# Nanobody substitutions against a Faunusvirus ankyrin repeat protein

The target, an ankyrin repeat protein from Faunusvirus sp.: MNARVAAFAKLVCSHDEQGCLKYIDKYDDFYNAIHIDNDVNMLQLACAHILNRVAIALIDKKCDLAYQNKYGLTSIMYASWYGLTNVVSYIIDKSTDITIRTTQDGTSEIMML

The starting nanobody, numbered sequentially along its chain: QVQLQESGGGLVQAGGSLRLSCAASGRTLRIATMGWFRQAPGKEREFVATIILAFGITYYTDSVKGRFTISRDNAKNTVYLQMNSLKPDDTAVYYCAATNRLTPLDSPSVDGIYWGQGTQVTVSS

Computed backbone of the complex, before any changes:
């Protein structure tokens, strides 16, 4: 596991928004990593901890917006559920294709918008 | 501030079926995930099935796949566990669980779990 991924995840989990933002500015080799414990990428993790500015910063660093974890969940689903409406809008603006990705039971990303 | 009430437990012969219900009340607007756990005498509480309510995504422990089906009725804030082809090893107290977190409820150690009081399921041979 990349030591940078583990350190960043700790900052996210402790809700250290400024620490997260500084880390994103300083390092560039962890944005698309998957957190082992819960199969989320860094953008999904930031959304799940309601870190709006951190999520926006990760999107600007080209974190994978299309990643679907083993539970069928994408970043826009996390942002939508946790009420990060500006992050939802930003994901839409930055996506070249908000292709409808079907969950196991047929629910799509767009149905949450 | 969420209360969970299980029902539908009872005694059934092996090979039979039961349907458990779990009704949520109180501050239910932000419940993301519900699930079922079970605890047999002398054993630890173990994961059975979970459903992410908004998306209908389901996940099952291996020993119940193909036999148990979790489903939801979001209008009633209720989840169901349809248990078919029951075996004596399925005998346990079944607990409903809920969380506000958008994650499968696949471990009893997840922070912020609301628990029901449990309902007994007994499968005789």
């Amino acid at each position: 596991m990349n030591a940078r991924v583990a350190a960043f995840a700790k900052l996210v989990c402790s809700h250290d928004e400024q620490g997260c933002l500084k880390y994103i500015d300083k390092y560039d080799d962890f944005y698309n990593a998957i957190h082992i414990d819960n199969d989320v990428n860094m953008l999904q993790l930031a959304c799940a901890h309601i870190l709006n500015r951190v999520a926006i910063a990760l999107i600007d660093k080209k974190c994978d917006l299309a990643y679907q974890n083993k539970y069928g969940l994408t970043s826009i689903m996390y942002a939508s559920w946790y009420g990060l409406t500006n992050v939802v809008s930003y994901i839409i603006d930055k996506s070249t294709d908000i292709t409808i990705r079907t969950t196991q039971d047929g629910t799509s990303e767009i149905m949450m918008l | 501030q969420v209360q969970l009430q299980e029902s539908g437990g009872g005694l059934v012969q092996a090979g039979g079926s039961l349907r458990l219900s779990c009704a949520a009340s109180g501050r239910t607007l932000r419940i993301a995930t519900m699930g079922w756990f079970r605890q047999a005498p002398g054993k630890e509480r173990e994961f059975v099935a979970t459903i992410i309510l908004a998306f209908g995504i389901t996940y099952y422990t291996d020993s119940v796949k193909g036999r148990f089906t979790i489903s939801r009725d979001n209008a009633k804030n209720t989840v169901y566990l349809q248990m078919n082809s029951l075996k004596p090893d399925d005998t346990a107290v079944y607990y409903c669980a809920a969380t506000n977190r958008l994650t499968p409820l696949d471990s009893p150690s997840v922070d912020g779990i609301y628990w029901g009081q449990g309902t007994q399921v007994t499968v005789s041979s």

All structures and binding outcomes here are computed, and none is measured.

## Round 1

How does the starting nanobody fare with G56S/L102V, in CDR2 and CDR3?

Prediction: It ranks worse, so the start remains the working design. Binder G56 originally grazes target D105, while L102 packs against target L73, Y78, W81 and Y82 and makes a backbone hydrogen bond to Y82. The variant cannot be placed reliably. Valine may be too short for this hydrophobic patch, though serine could also be responsible.

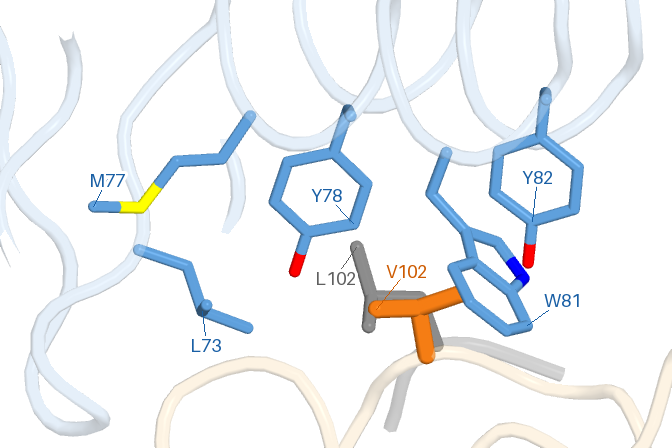
L102V overlaid on the earlier pose, with the old side chain gray, the new one orange, and target L73, M77, Y78, W81 and Y82 blue. The close-ups each come from a single predicted structure, whose polar contacts are dashed; some don't hold up in repeat predictions, and the text doesn't count them.

## Round 2

What does T58P do in CDR2?

Prediction: The variant ranks better and becomes the working design. Threonine only brushes target Q104, proline makes no lasting contact, and binder F55 loses target L73. These contacts do not explain the gain; proline may stiffen the backbone helpfully.

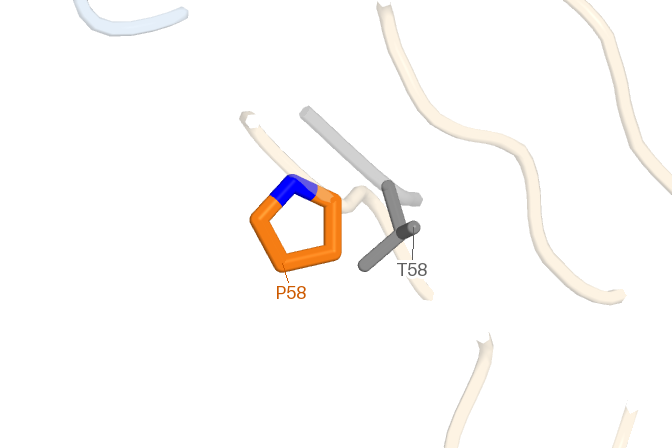
T58P, with no target residue near enough to draw.

## Round 3

What follows from R101D/P104A/L105I in CDR3?

Prediction: The trio ranks better and is kept. Binder I105 packs against target Y71, which leucine did not steadily reach, while A104 retains little of proline's contact there. Position 101 skims target Y82 either way. Elsewhere, CDR2 gains packing on target K70, G72 and L73, while hydrogen bonds to Y71 and W81 and some packing on Y82 disappear. No substitution can be credited alone.

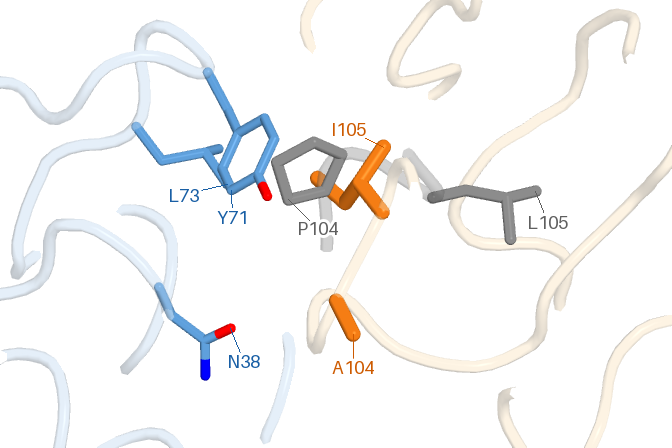
P104A/L105I near target N38, Y71 and L73, with the old binder overlaid on the new pose.

## Round 4

How does A54F/T103M, enlarging a side chain each in CDR2 and CDR3, compare?

Prediction: It ranks better, and both substitutions carry forward. Binder A54 and T103 hardly reach target M112 and Y82, respectively. Now F54 lies against target W81, and M103 extends to target N38, V40 and A48. Either or both may help by burying more nonpolar surface.

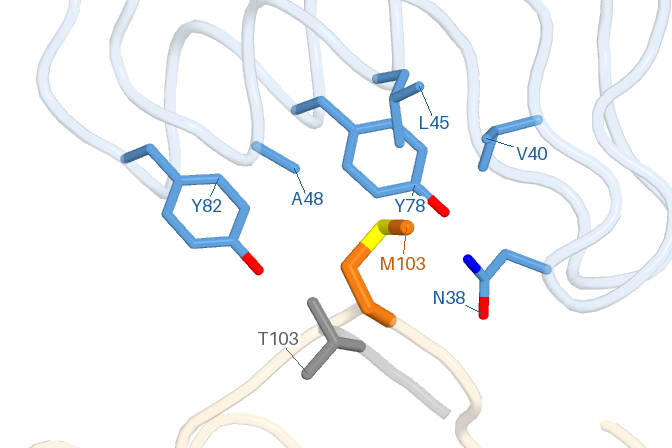
T103M among target N38, V40, L45, A48, Y78 and Y82.

## Round 5

What is the effect of N100T in CDR3?

Prediction: The ranking is about the same, and the working design keeps asparagine. Both small polar residues only graze target W81.

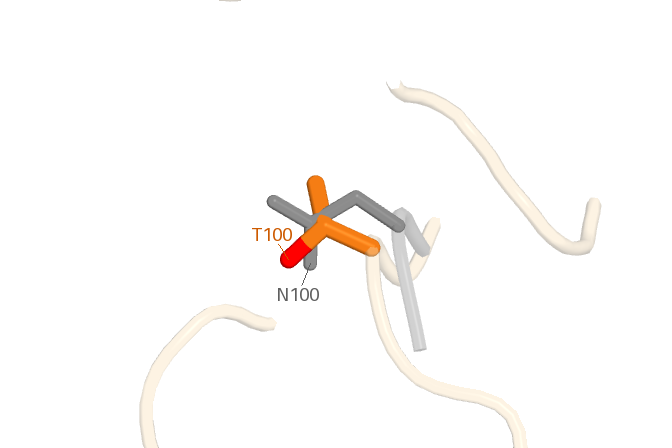
N100T, with no target residue close enough to show.

## Round 6

Where does F54I/I57V/Y59E/I105V, spanning CDR2 and CDR3, land?

Prediction: It ranks far worse and is dropped. Binder I54 keeps target W81 and adds M112, V57 trades target G72 and M77 for Y71 and Q104, and V105 leaves Y71. E59 replaces tyrosine's packing on target K70 with a salt bridge, but binder D106 loses its own bridge to K70 and its hydrogen bond to Y71. The smaller side chains may fit less snugly, despite some new contacts.

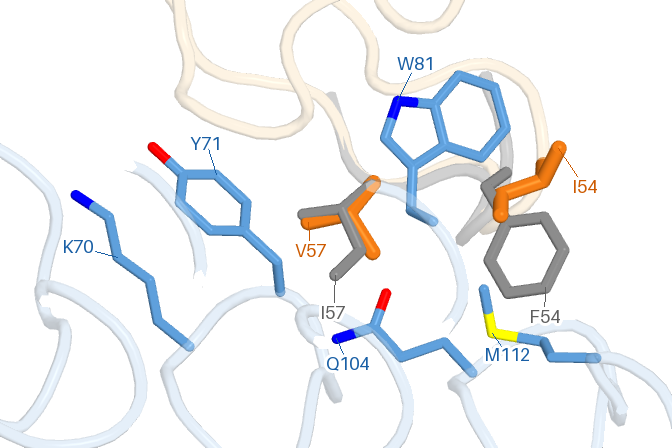
I57V/F54I near target Y71, W81, Q104 and M112, with the old binder overlaid on the new pose.

## Round 7

What happens with I31L/I52F/I57F/N100T, across all three CDRs?

Prediction: This set ranks better and becomes the working design. Binder F52 keeps isoleucine's contact with target L73 and adds Y71, while F57 covers target G72 and M77 as isoleucine did. Position 31 still just brushes target W81, to which T100 now makes a backbone hydrogen bond. Broader aromatic packing is a plausible cause, though neither ring is tested alone here.

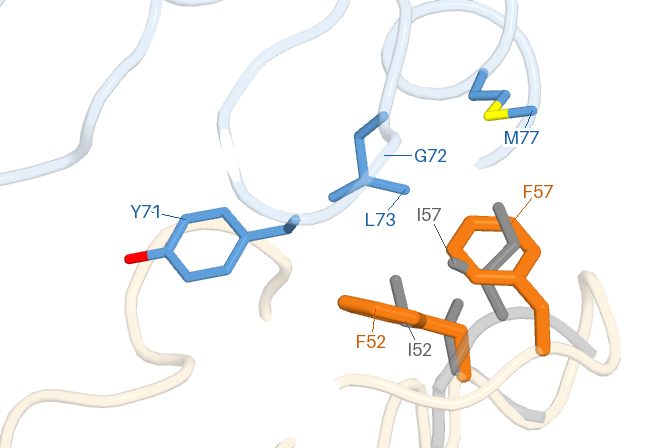
I57F/I52F beside target Y71, G72, L73 and M77.

## Round 8

How does G56D/S109N, in CDR2 and CDR3, perform?

Prediction: The pair ranks about level and is not adopted. Neither position holds a steady target contact before or after, which may explain the tolerance. Binder F57 adds target L73 without evident benefit.

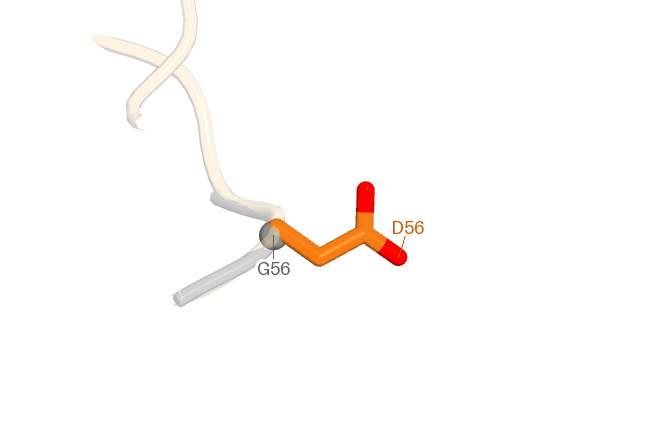
G56D, with the old binder overlaid on the new pose and no target residue within drawing range.

## Round 9

What comes of L102N in CDR3?

Prediction: Asparagine ranks far worse, so leucine stays. Binder L102 nestles among target L73, Y78, W81 and Y82, whereas the variant has no dependable pose. The two side chains are similar in size, suggesting that a polar amide is costly to bury in this patch.

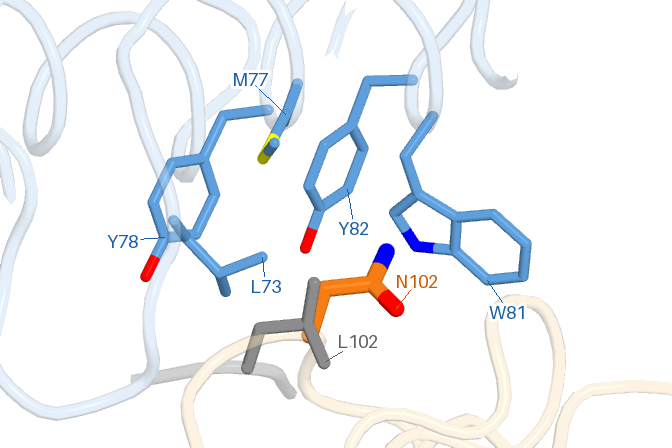
L102N amid target L73, M77, Y78, W81 and Y82.

## Round 10

How does the working design respond to F52Y/Y59V/D101E/L102I in CDR2 and CDR3?

Prediction: The variant ranks far worse and is discarded. With no trustworthy pose, its contacts are unknown. The substitutions affect binder F52 on target Y71 and L73, Y59 on target K70 and Y71, D101's hydrogen bond to target Y82, and L102 in its hydrophobic patch. Any could be responsible.

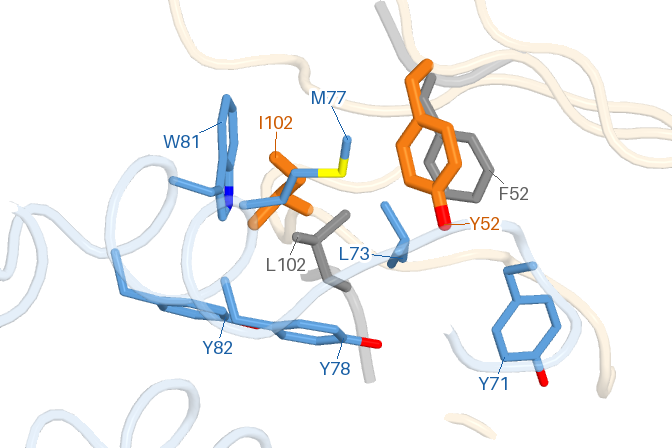
L102I/F52Y overlaid on the earlier pose, near target Y71, L73, Y78, W81 and Y82.

## Round 11

What about A32V/F57L/Y59F/T100S, touching every CDR?

Prediction: Together they rank far worse, and none is kept. Binder V32 and F59 preserve their predecessors' packing, on target W81 and on K70 and Y71, respectively. However, L57 holds target G72 without M77, and S100 loses the backbone hydrogen bond to W81. Those losses may contribute.

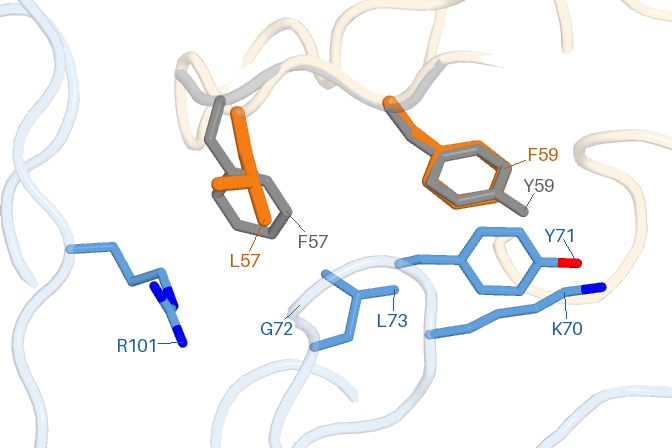
F57L/Y59F near target K70, Y71, G72 and L73, with the old binder overlaid on the new pose.

## Round 12

How does D101W in CDR3 turn out?

Prediction: Tryptophan ranks far worse, and aspartate remains. The large ring packs against target A48 and H49 but gives up the hydrogen bond to Y82. Binder Y59, T100 and M103 also lose contacts with target K70, W81 and V40, respectively. Its bulk may unsettle the interface more than the new contacts repay.

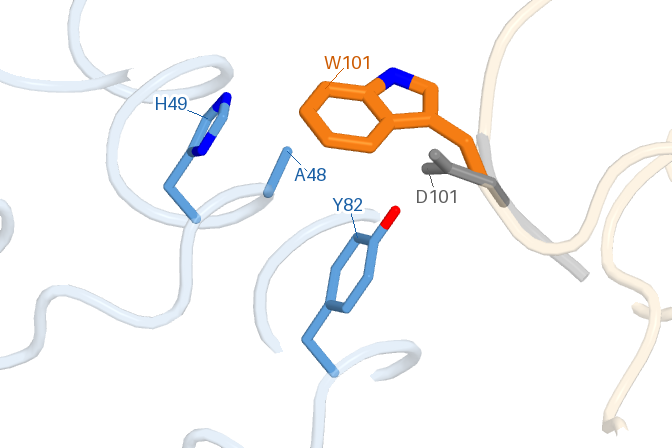
D101W beside target A48, H49 and Y82.

## Round 13

What results from F55M/F57Q/L102W/D106Y in CDR2 and CDR3?

Prediction: The combination ranks far worse and is set aside. No credible pose emerges. It removes two binder rings from the target's G72, L73 and M77 surface, along with the charge that pairs with target K70. Tryptophan may also overfill leucine's site, but these effects cannot be separated.

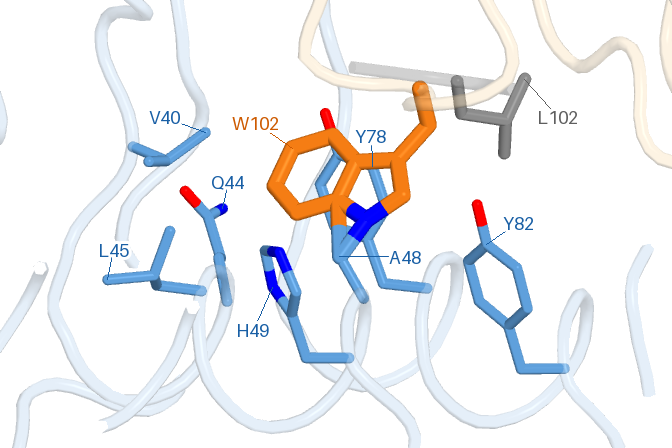
L102W among target V40, L45, A48, H49, Y78 and Y82.

## Round 14

What does F52Y do by itself in CDR2?

Prediction: It ranks far worse, so phenylalanine stays. Binder Y52 keeps target L73 but loses Y71, and Y59 slips off target K70. The added hydroxyl probably fits poorly in this snug site, which could also have contributed in round 10.

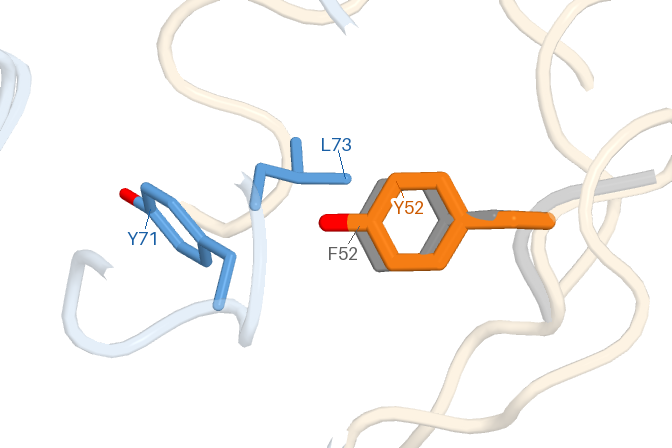
F52Y near target Y71 and L73, with the old binder overlaid on the new pose.

## Round 15

How does R30S/F52I/F57L/M103E, spread over the three CDRs, fare?

Prediction: This variant ranks far worse and is not carried forward. Position 30 only skims target W81 either way. Binder I52 loses target Y71, and L57 exchanges target M77 for L73. E103 gives up methionine's packing on target N38, V40 and A48 and its backbone hydrogen bond to N38. A charge may suit that largely nonpolar site poorly, though the lost rings could matter too.

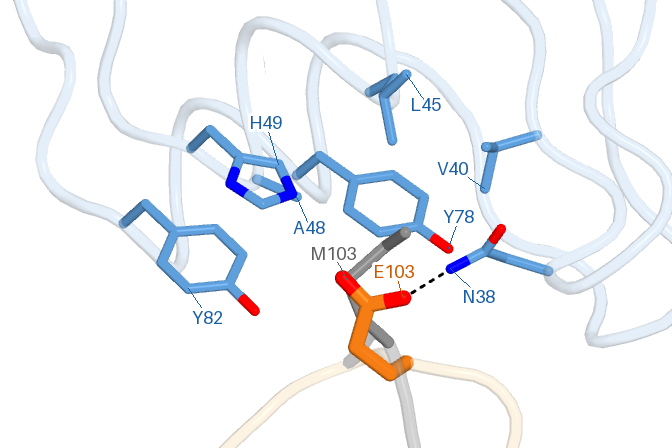
M103E near target N38, V40, A48, H49 and Y82.

## Round 16

Where does F57I/T100D/I105L, in CDR2 and CDR3, stand?

Prediction: It ranks far worse, leaving the working design unchanged. Binder I57 retains target G72 and M77, and D100 retains the backbone hydrogen bond to target W81. But L105 loses target Y71, and F55 loses target L73. Gains by binder R30 on W81 and A104 on Y71 apparently do not compensate; the contacts only partly explain so large a drop.

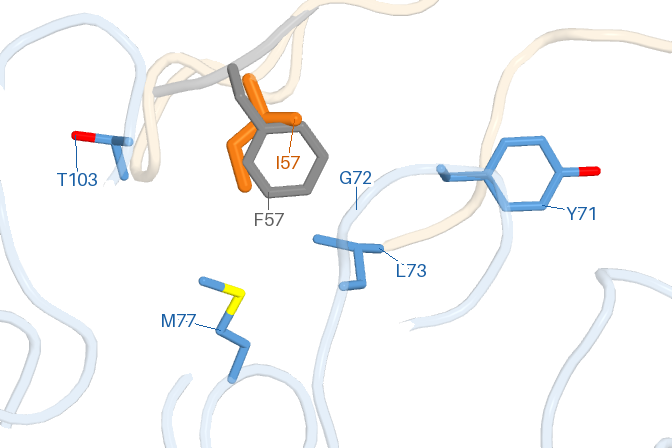
F57I near target G72, L73 and M77, with the old binder overlaid on the new pose.

## Round 17

What is the outcome of F52M in CDR2?

Prediction: Methionine ranks worse and is not kept. Like phenylalanine, it reaches target Y71 and L73, but binder L102 stops packing on target Y82. A flexible chain may brace the interface less well than a flat, nonpolar ring.

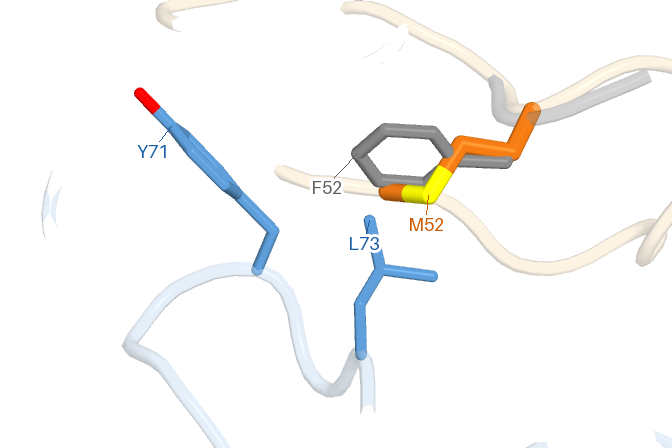
F52M beside target Y71 and L73, with the old binder overlaid on the new pose.

## Round 18

How does F52I/F54S/D101K/I105L, in CDR2 and CDR3, compare?

Prediction: The set ranks far worse and is dropped. Binder I52 and L105 both lose target Y71, S54 leaves target W81 for M112, and K101 lacks the hydrogen bond to target Y82. The pose shifts, separating binder M103 from target V40 and A48 and breaking the salt bridge to target K70. Several weakened anchors probably add up.

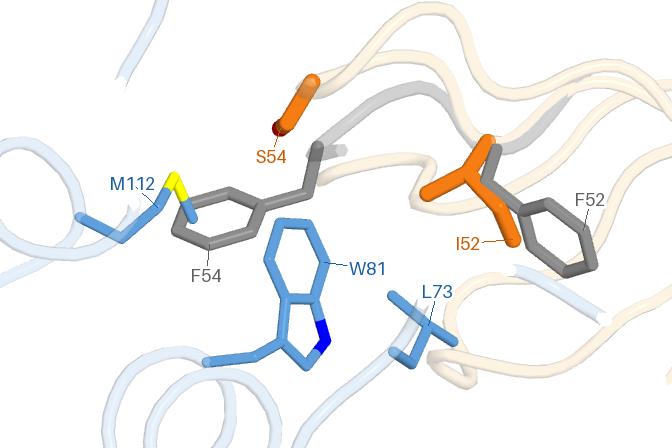
F52I/F54S near target L73, W81 and M112, with the old binder overlaid on the new pose.

## What the target wants from a binder

The best design comes from round 7 and carries I31L/I52F/A54F/I57F/T58P/N100T/R101D/T103M/P104A/L105I. It ranks far better than the start, with a confidently predicted interface.

Its sequence: QVQLQESGGGLVQAGGSLRLSCAASGRTLRLATMGWFRQAPGKEREFVATIFLFFGFPYYTDSVKGRFTISRDNAKNTVYLQMNSLKPDDTAVYYCAATTDLMAIDSPSVDGIYWGQGTQVTVSS

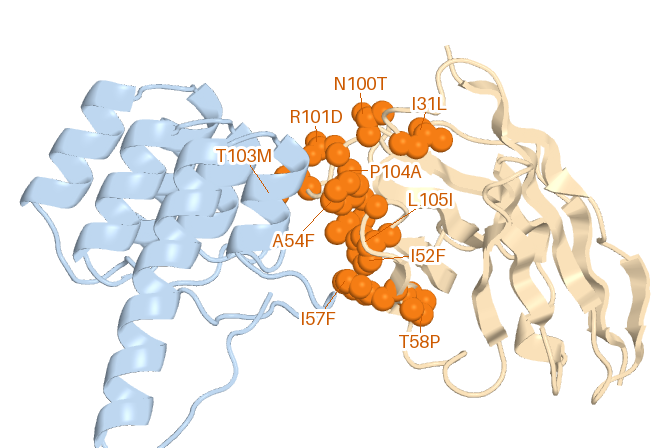
The final complex, with the target pale blue, the binder pale orange, and side chains that differ from the start as orange spheres.

The predictions favor hydrophobic coverage of the target's Y71 to Y82 stretch. Binder L102 sits against target L73 and the helical Y78, W81 and Y82, and every variant replacing it loses a reliable pose. Position 52 prefers phenylalanine against target Y71 and L73, over both tyrosine and methionine.

On evidence from combined substitutions, the predictions also favor phenylalanines at binder 54, 55 and 57, covering target W81, L73, M77 and G72. They favor methionine at 103, reaching target N38, V40 and A48, and Y59 and I105 against target Y71. Proline at binder 58 helps without steady contact.

Polar anchors complete the modelled interface: binder D101 bonds to target Y82, D106 pairs with target K70 and bonds to Y71, and the backbone at 100, 102 and 103 bonds to target W81, Y82 and N38, respectively.

The predictions disfavor a polar residue at binder 102, a hydroxyl on the ring at 52 and tryptophan at 101. More tentatively, they argue against a charge at 103 and against shrinking the CDR2 aromatics.